# Designing a minibinder against a Tritrichomonadida nitroreductase

A phenylalanine sits midway along an accessible β-strand of this target, a nitroreductase family protein from Tritrichomonadida, with helices and loops flanking the site. All structures and binding changes below were computed from modelled interfaces, and none was measured.

Target sequence: MFEAIEQRRTCRSFDASRKIPREVLEKIANAGVVTPTGVDAQSFDLFVVSKQETLDKVAESALGHLPAPFTDRGYTKDQIFYHAPTVIFIVPARTDREDCVNYDLRIIADSICIAAQLNGVNSAIIGLASCAPSDELKQILGLPNEATAVGVALGYAAADWKPQPKDM

Starting binder, 83 residues: GLADLRLRAVDTADGPSVLVDGERPRLTQFVDDNVVIFYLRRRGRLHRVRARLREVESEDPDEPEYEVESYEVDGEVYPAPRQ

The binder's third strand paired with target strand Asp45–Val48, while its fourth and fifth strands faced the helix carrying target Glu26. Each variant was built on the baseline, the best design up to that point. Edits always refer to the binder.

## The paired strand

Leu7Ile + Gln29Val + Arg52Phe changed two residues without steady contacts, plus Gln29, which bonded to the backbone of target Leu46 and Val48 and lay against Phe47. This variant's predicted binding was weaker than the baseline's. Val29 kept those contacts, but binder Arg26 lost its salt bridge to target Asp45, a possible cause that cannot be traced to one edit.

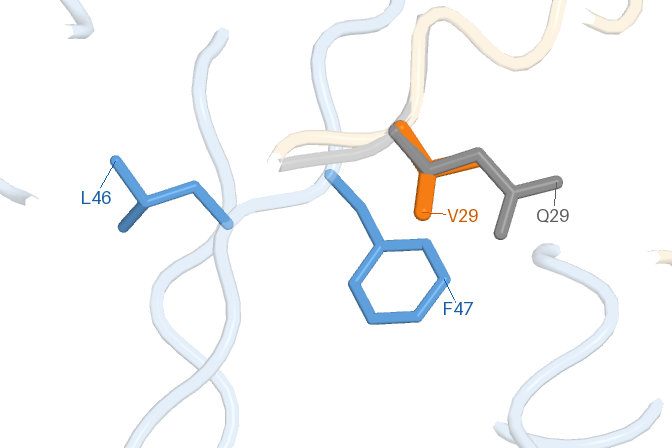
Gln29Val beside target Leu46 and Phe47, with the old side chain gray, the new one orange and target residues blue. The close-ups each come from a single predicted structure, whose polar contacts are dashed; a bond that most other predictions lack is treated as absent in the text.

In Arg24Pro + Phe30His + Val35Ile, Arg24 had paired with target Asp45, Phe30 had rested on target Arg22, Glu26 and Val48, and Val35 had grazed that arginine. The predicted effect on affinity was severely detrimental. No reliable pose emerged, perhaps because a salt bridge and nonpolar packing were sacrificed together.

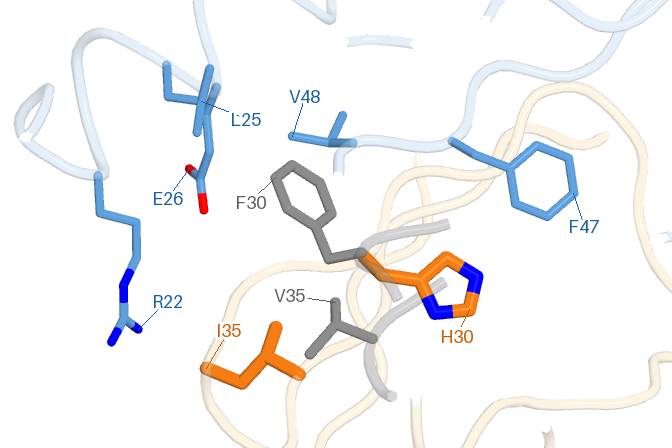
Phe30His and Val35Ile near target Arg22, Glu26 and Val48.

Asp14Glu + Phe30Leu + Val31Phe altered Phe30, the Asp14 salt bridge to target Lys138, and Val31, which touched target Phe47 and Val49. Relative to the baseline, it weakened the modelled association. The strand slipped by one residue: Leu30 took over the backbone bonds of Gln29, Phe31 occupied the former place of Phe30, and Glu14 lay against target Phe47 and Gly142–Pro144. Moving the aromatic ring along the chain may have encouraged the slip.

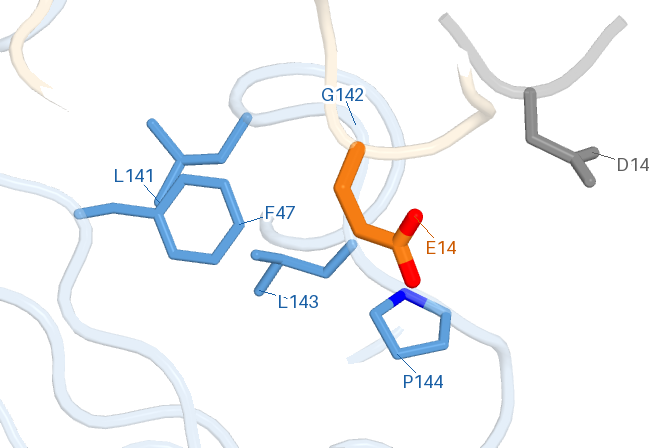
Asp14Glu near target Phe47 and Leu141–Pro144, with the old binder laid onto the new pose.

## The loop after the strand and the charged rim

Asp32Ser + Ile37Val + Leu46Val shortened side chains that touched, respectively, the target's Ser50–Lys51, Glu26 and Val39. Its computed binding was far weaker than the baseline's. The model could not place it confidently, possibly because several supports were trimmed at once.

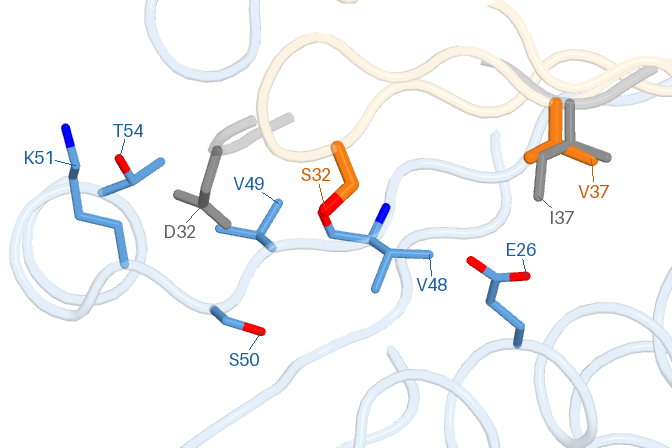
Asp32Ser and Ile37Val near target Glu26, Ser50 and Lys51, laid onto the earlier pose.

Val31Met + Asp32Leu + Arg41Leu replaced the valine on target Phe47, the aspartate bonded to the target's Ser50–Lys51 backbone, and the arginine paired with target Asp40. The expected effect on affinity was very unfavorable. The pose was uncertain, and leucines could have supplied neither polar interaction.

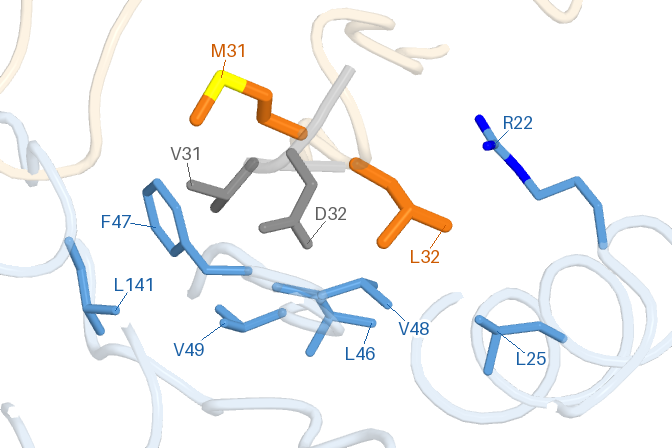
Asp32Leu and Val31Met near target Arg22, Phe47 and Val49, laid onto the earlier pose.

Arg26Phe + Arg48Gln + Arg50Ala removed arginines that bridged to target Asp45 (from position 26) and target Glu26 (from the others). It greatly weakened the predicted association. No dependable complex formed, suggesting that these acids need positive partners.

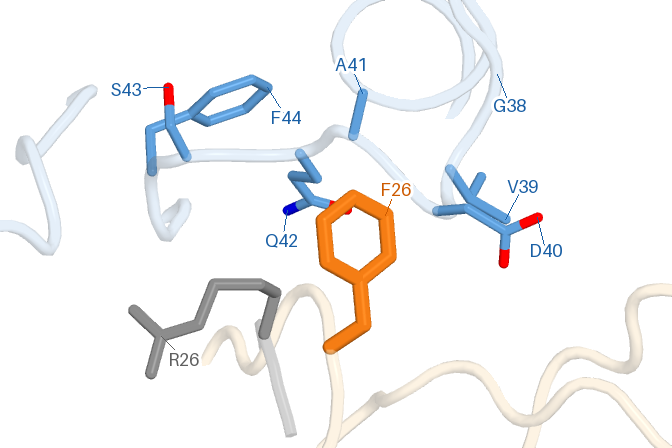
Arg26Phe near target Asp40, Gln42 and Phe44, laid onto the earlier pose.

Asp14Tyr + Arg26Glu + Val35Tyr changed the partners of target Lys138 and Asp45, along with the valine near target Arg22. Modelled binding fell far below the baseline's. With no trustworthy pose, repulsion between the new glutamate and target Asp45 was only a plausible explanation.

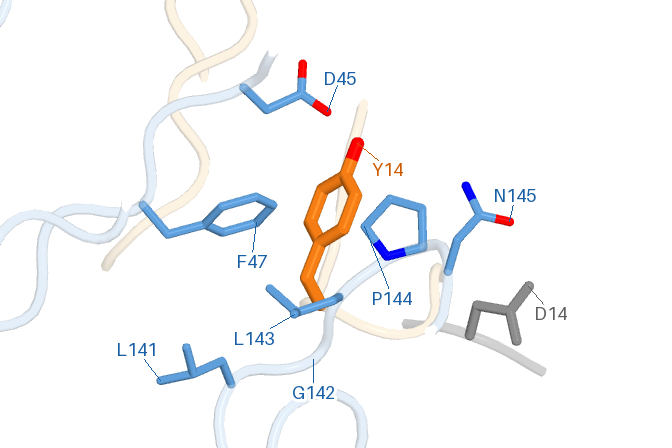
Asp14Tyr near target Phe47 and Leu141–Asn145, laid onto the earlier pose.

Leu27Ala + Phe30Tyr + Asp32Met involved Leu27, backbone-bonded to target Asp45 and Leu46, as well as Phe30 on target Val48 and Asp32 by target Lys51. The computed effect on affinity was strongly adverse. Docking was unresolved. Alanine favors strands less than leucine does, and methionine lacks aspartate's carboxylate, so either might have contributed.

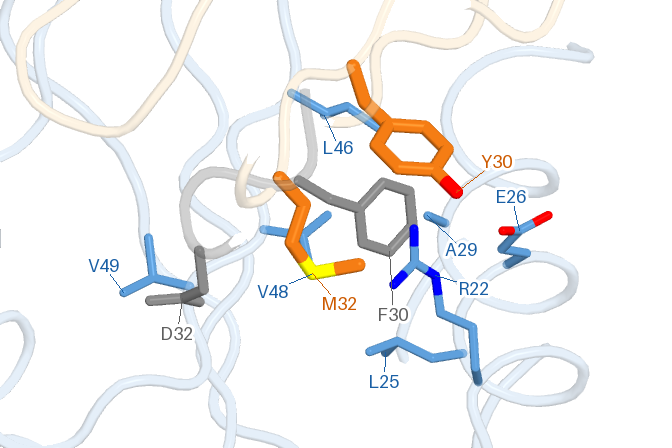
Phe30Tyr and Asp32Met near target Arg22, Glu26 and Val48, laid onto the earlier pose.

Arg26Gln + Asp32His + Asp33Trp neutralized the residues meeting target Asp45, Lys51 and Arg22, respectively. Against the baseline, it sharply weakened the predicted association. No convincing pose was found, consistent with a need for complementary charges around the strand.

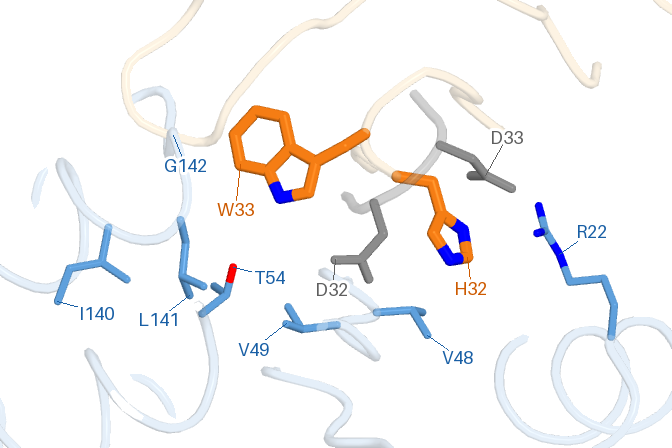
Asp32His and Asp33Trp near target Arg22, Val49 and Thr54, laid onto the earlier pose.

Arg24Lys + Leu27Ile + Asp33Glu conservatively changed a strand-pairing residue and the partners of target Asp45 and Arg22. This variant was predicted to bind far more weakly than the baseline. Both edited salt bridges and the backbone bonds survived, but Lys24 missed target Pro144, and binder Arg26 left target Gln42, Asp45 and Ala93. Side-chain shape may therefore have mattered as well as charge.

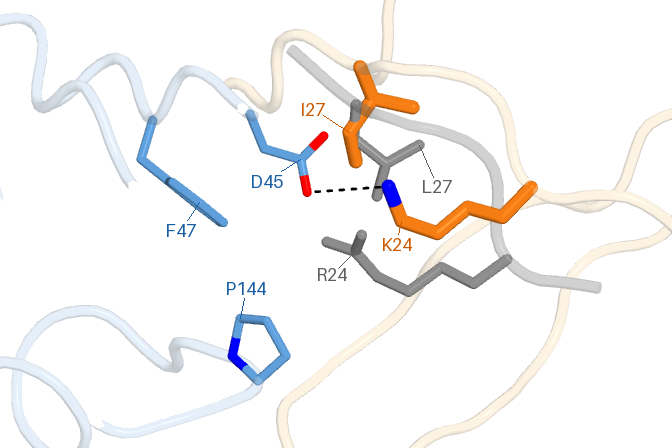
Leu27Ile and Arg24Lys beside target Asp45, Phe47 and Pro144.

## The helix face

In Gly15Lys + Thr28Ile + Arg48Lys, Gly15 had brushed target Gly142, Thr28 had touched target Leu46, and Arg48 had paired with target Glu26. The predicted effect on affinity was beneficial, and all three edits entered the baseline. Ile28 reached target Ala29, Asn30 and Val33 while keeping Leu46, and Lys15 lay along target Leu141 and Gly142. The added packing probably outweighed the salt bridges lost at binder positions 14 and 48, though no edit was isolated.

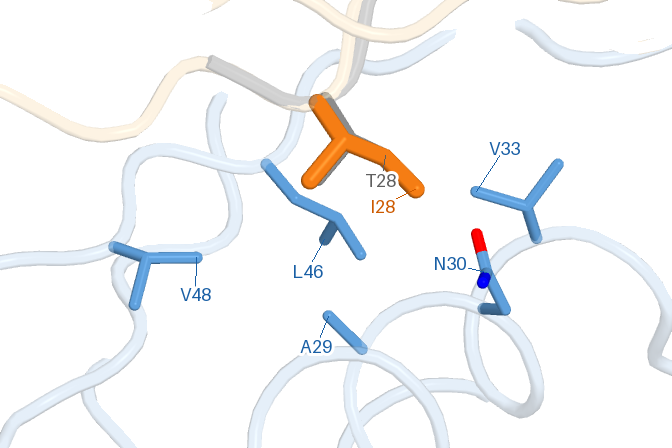
Thr28Ile among target Ala29, Asn30, Val33 and Leu46.

Phe30Lys + Arg41Glu + Lys48Arg changed the ring now also touching target Leu25, the partner of target Asp40, and a lysine just within reach of target Glu26. It markedly weakened the computed association. The pose could not be trusted, but a charge in a largely nonpolar spot and an acid facing target Asp40 were likely liabilities.

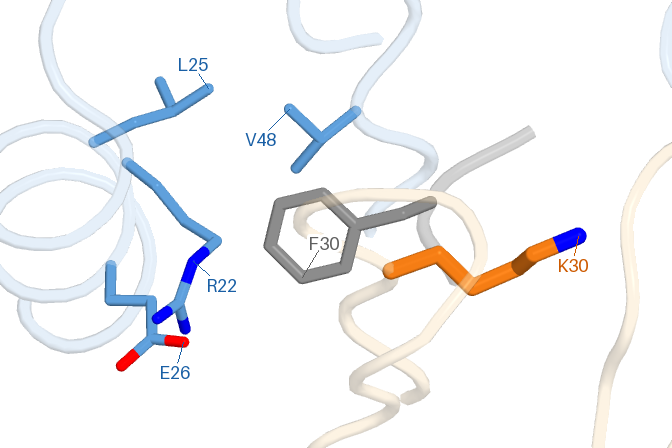
Phe30Lys near target Arg22, Leu25, Glu26 and Val48.

## The flanking loops and the strand's center

Ala13Thr + Val35Arg + Arg41Asp replaced an alanine nestled against target Lys138, Gln139 and Gly142, the valine near target Arg22, and the partner of target Asp40. Predicted binding was much weaker than the baseline's. The binder shifted, leaving all three new residues without steady contacts. Like-charge repulsion at positions 35 and 41 may have displaced it.

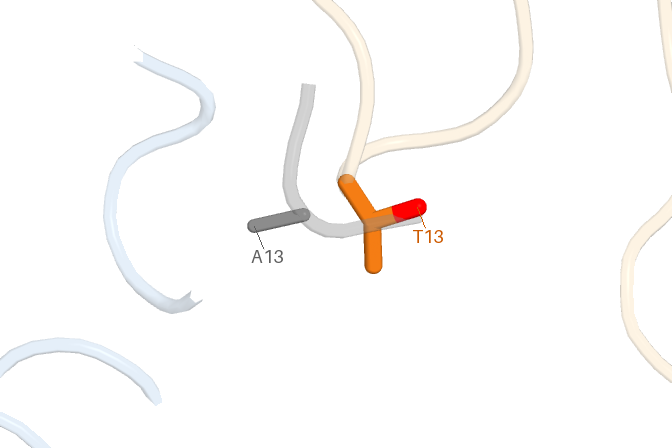
Ala13Thr, with the old binder laid onto the new pose and no target residue close enough to draw.

Asp32Arg + Ile37Lys + Lys48Asn edited the aspartate against target Lys51 and two residues by target Glu26. The modelled effect on affinity was heavily detrimental. No pose was credible, and an arginine facing target Lys51 was one possible reason.

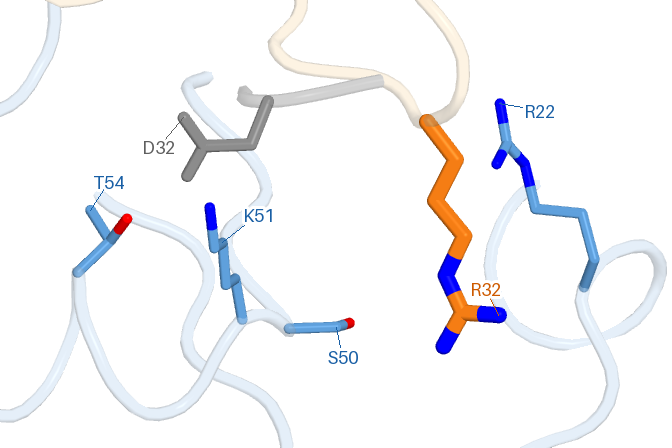
Asp32Arg near target Arg22, Lys51 and Thr54, laid onto the earlier pose.

Asp14Thr + Phe30Arg + Lys48Gln changed Asp14, now hydrogen-bonded to target Gln139, along with Phe30 on target Val48 and Lys48 near target Glu26. It weakened the predicted association considerably. Placement was again uncertain, and position 30 may have been ill suited to a charge beside target Leu25 and Val48.

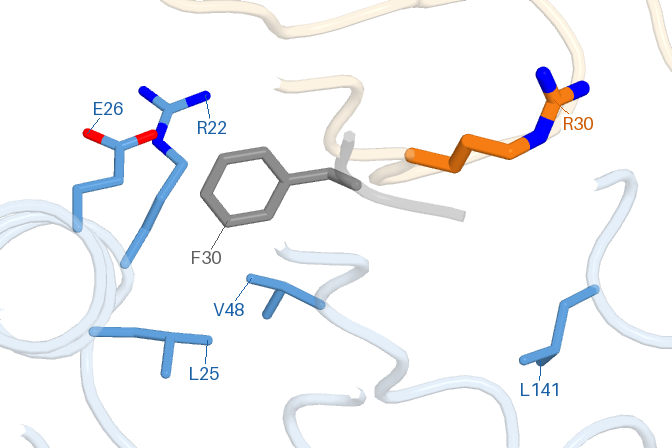
Phe30Arg near target Arg22, Leu25, Glu26 and Val48.

Ala13Asn + Gln29Val + Phe30Leu altered the residues against target Gln139, Phe47 and Val48, respectively. Its computed binding was stronger than the baseline's, and all three edits were carried forward. Asn13 hydrogen-bonded to target Gln139 and the backbone of target Leu143, Val29 preserved the strand pairing, and Leu30 touched target Glu26 and Val48. The asparagine's bonds plausibly helped. The other two edits had each appeared in a weaker variant, so their value may depend on context.

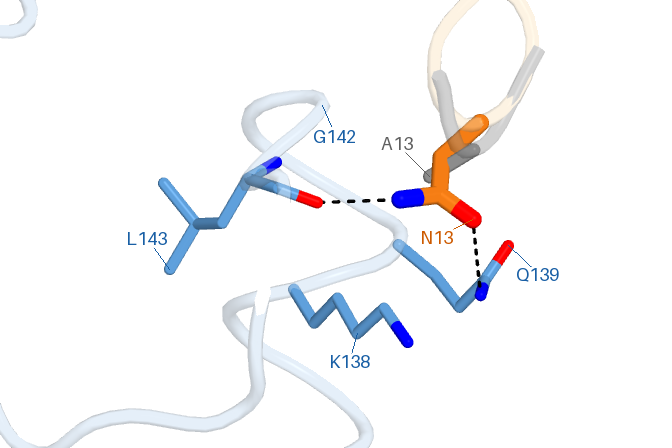
Ala13Asn beside target Lys138, Gln139, Gly142 and Leu143.

Thr12Gly + Ile28Val + Leu30Phe changed the threonine on target Pro144, the isoleucine between the target's helix and strand, and the leucine on target Val48. The expected effect on affinity was strongly negative. Phe30 regained target Arg22 and Leu25, but Gly12 lost target Pro144, Val28 lost target Asn30, and binder Asn13 lost its bond to target Gln139. Reduced packing and a looser loop were likely causes.

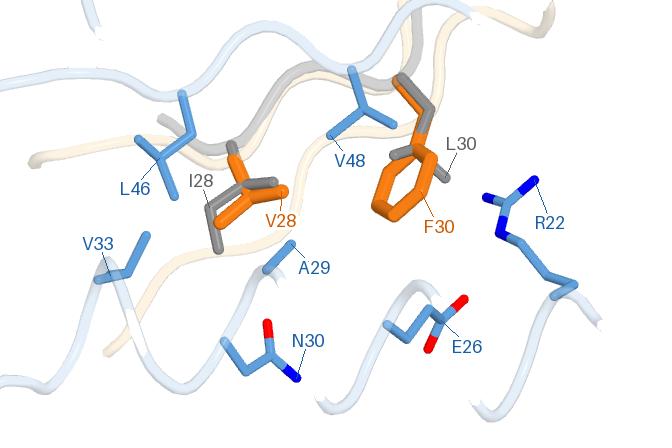
Ile28Val and Leu30Phe near target Glu26, Asn30, Val33 and Val48.

## The whole interface

The best design carried Ala13Asn + Gly15Lys + Thr28Ile + Gln29Val + Phe30Leu + Arg48Lys. It was predicted to bind far better than the start, with a confidently modelled interface.

Final sequence: GLADLRLRAVDTNDKPSVLVDGERPRLIVLVDDNVVIFYLRRRGRLHKVRARLREVESEDPDEPEYEVESYEVDGEVYPAPRQ

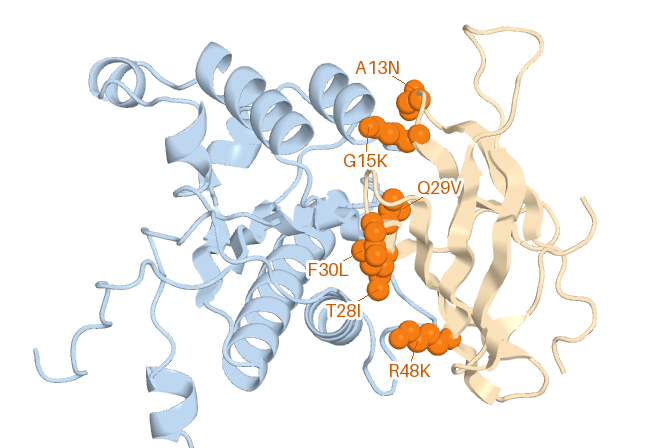
The final complex, with the target pale blue, the binder pale orange and side chains differing from the start as orange spheres.

The predictions favored a strand at binder positions 27–31 paired with target Asp45–Val48. Its side chains were nonpolar: isoleucine at 28 against target Ala29, Val33 and Leu46, valines at 29 and 31 over target Phe47, and leucine at 30 on target Val48, where phenylalanine also fitted. Binder Thr12, Asn13 and Lys15 added packing and hydrogen bonds along target Lys138–Pro144.

Around that core, the model favored binder arginines at 24 and 26 for target Asp45, at 41 for Asp40 and at 50 for Glu26, with binder aspartates at 32 and 33 facing target Lys51 and Arg22. Because edits came in groups, these preferences are inferences. The predictions argued against removing or reversing those charges, putting polar or charged groups at position 30, moving the aromatic ring to 31, and shrinking the side chains at 12 and 28.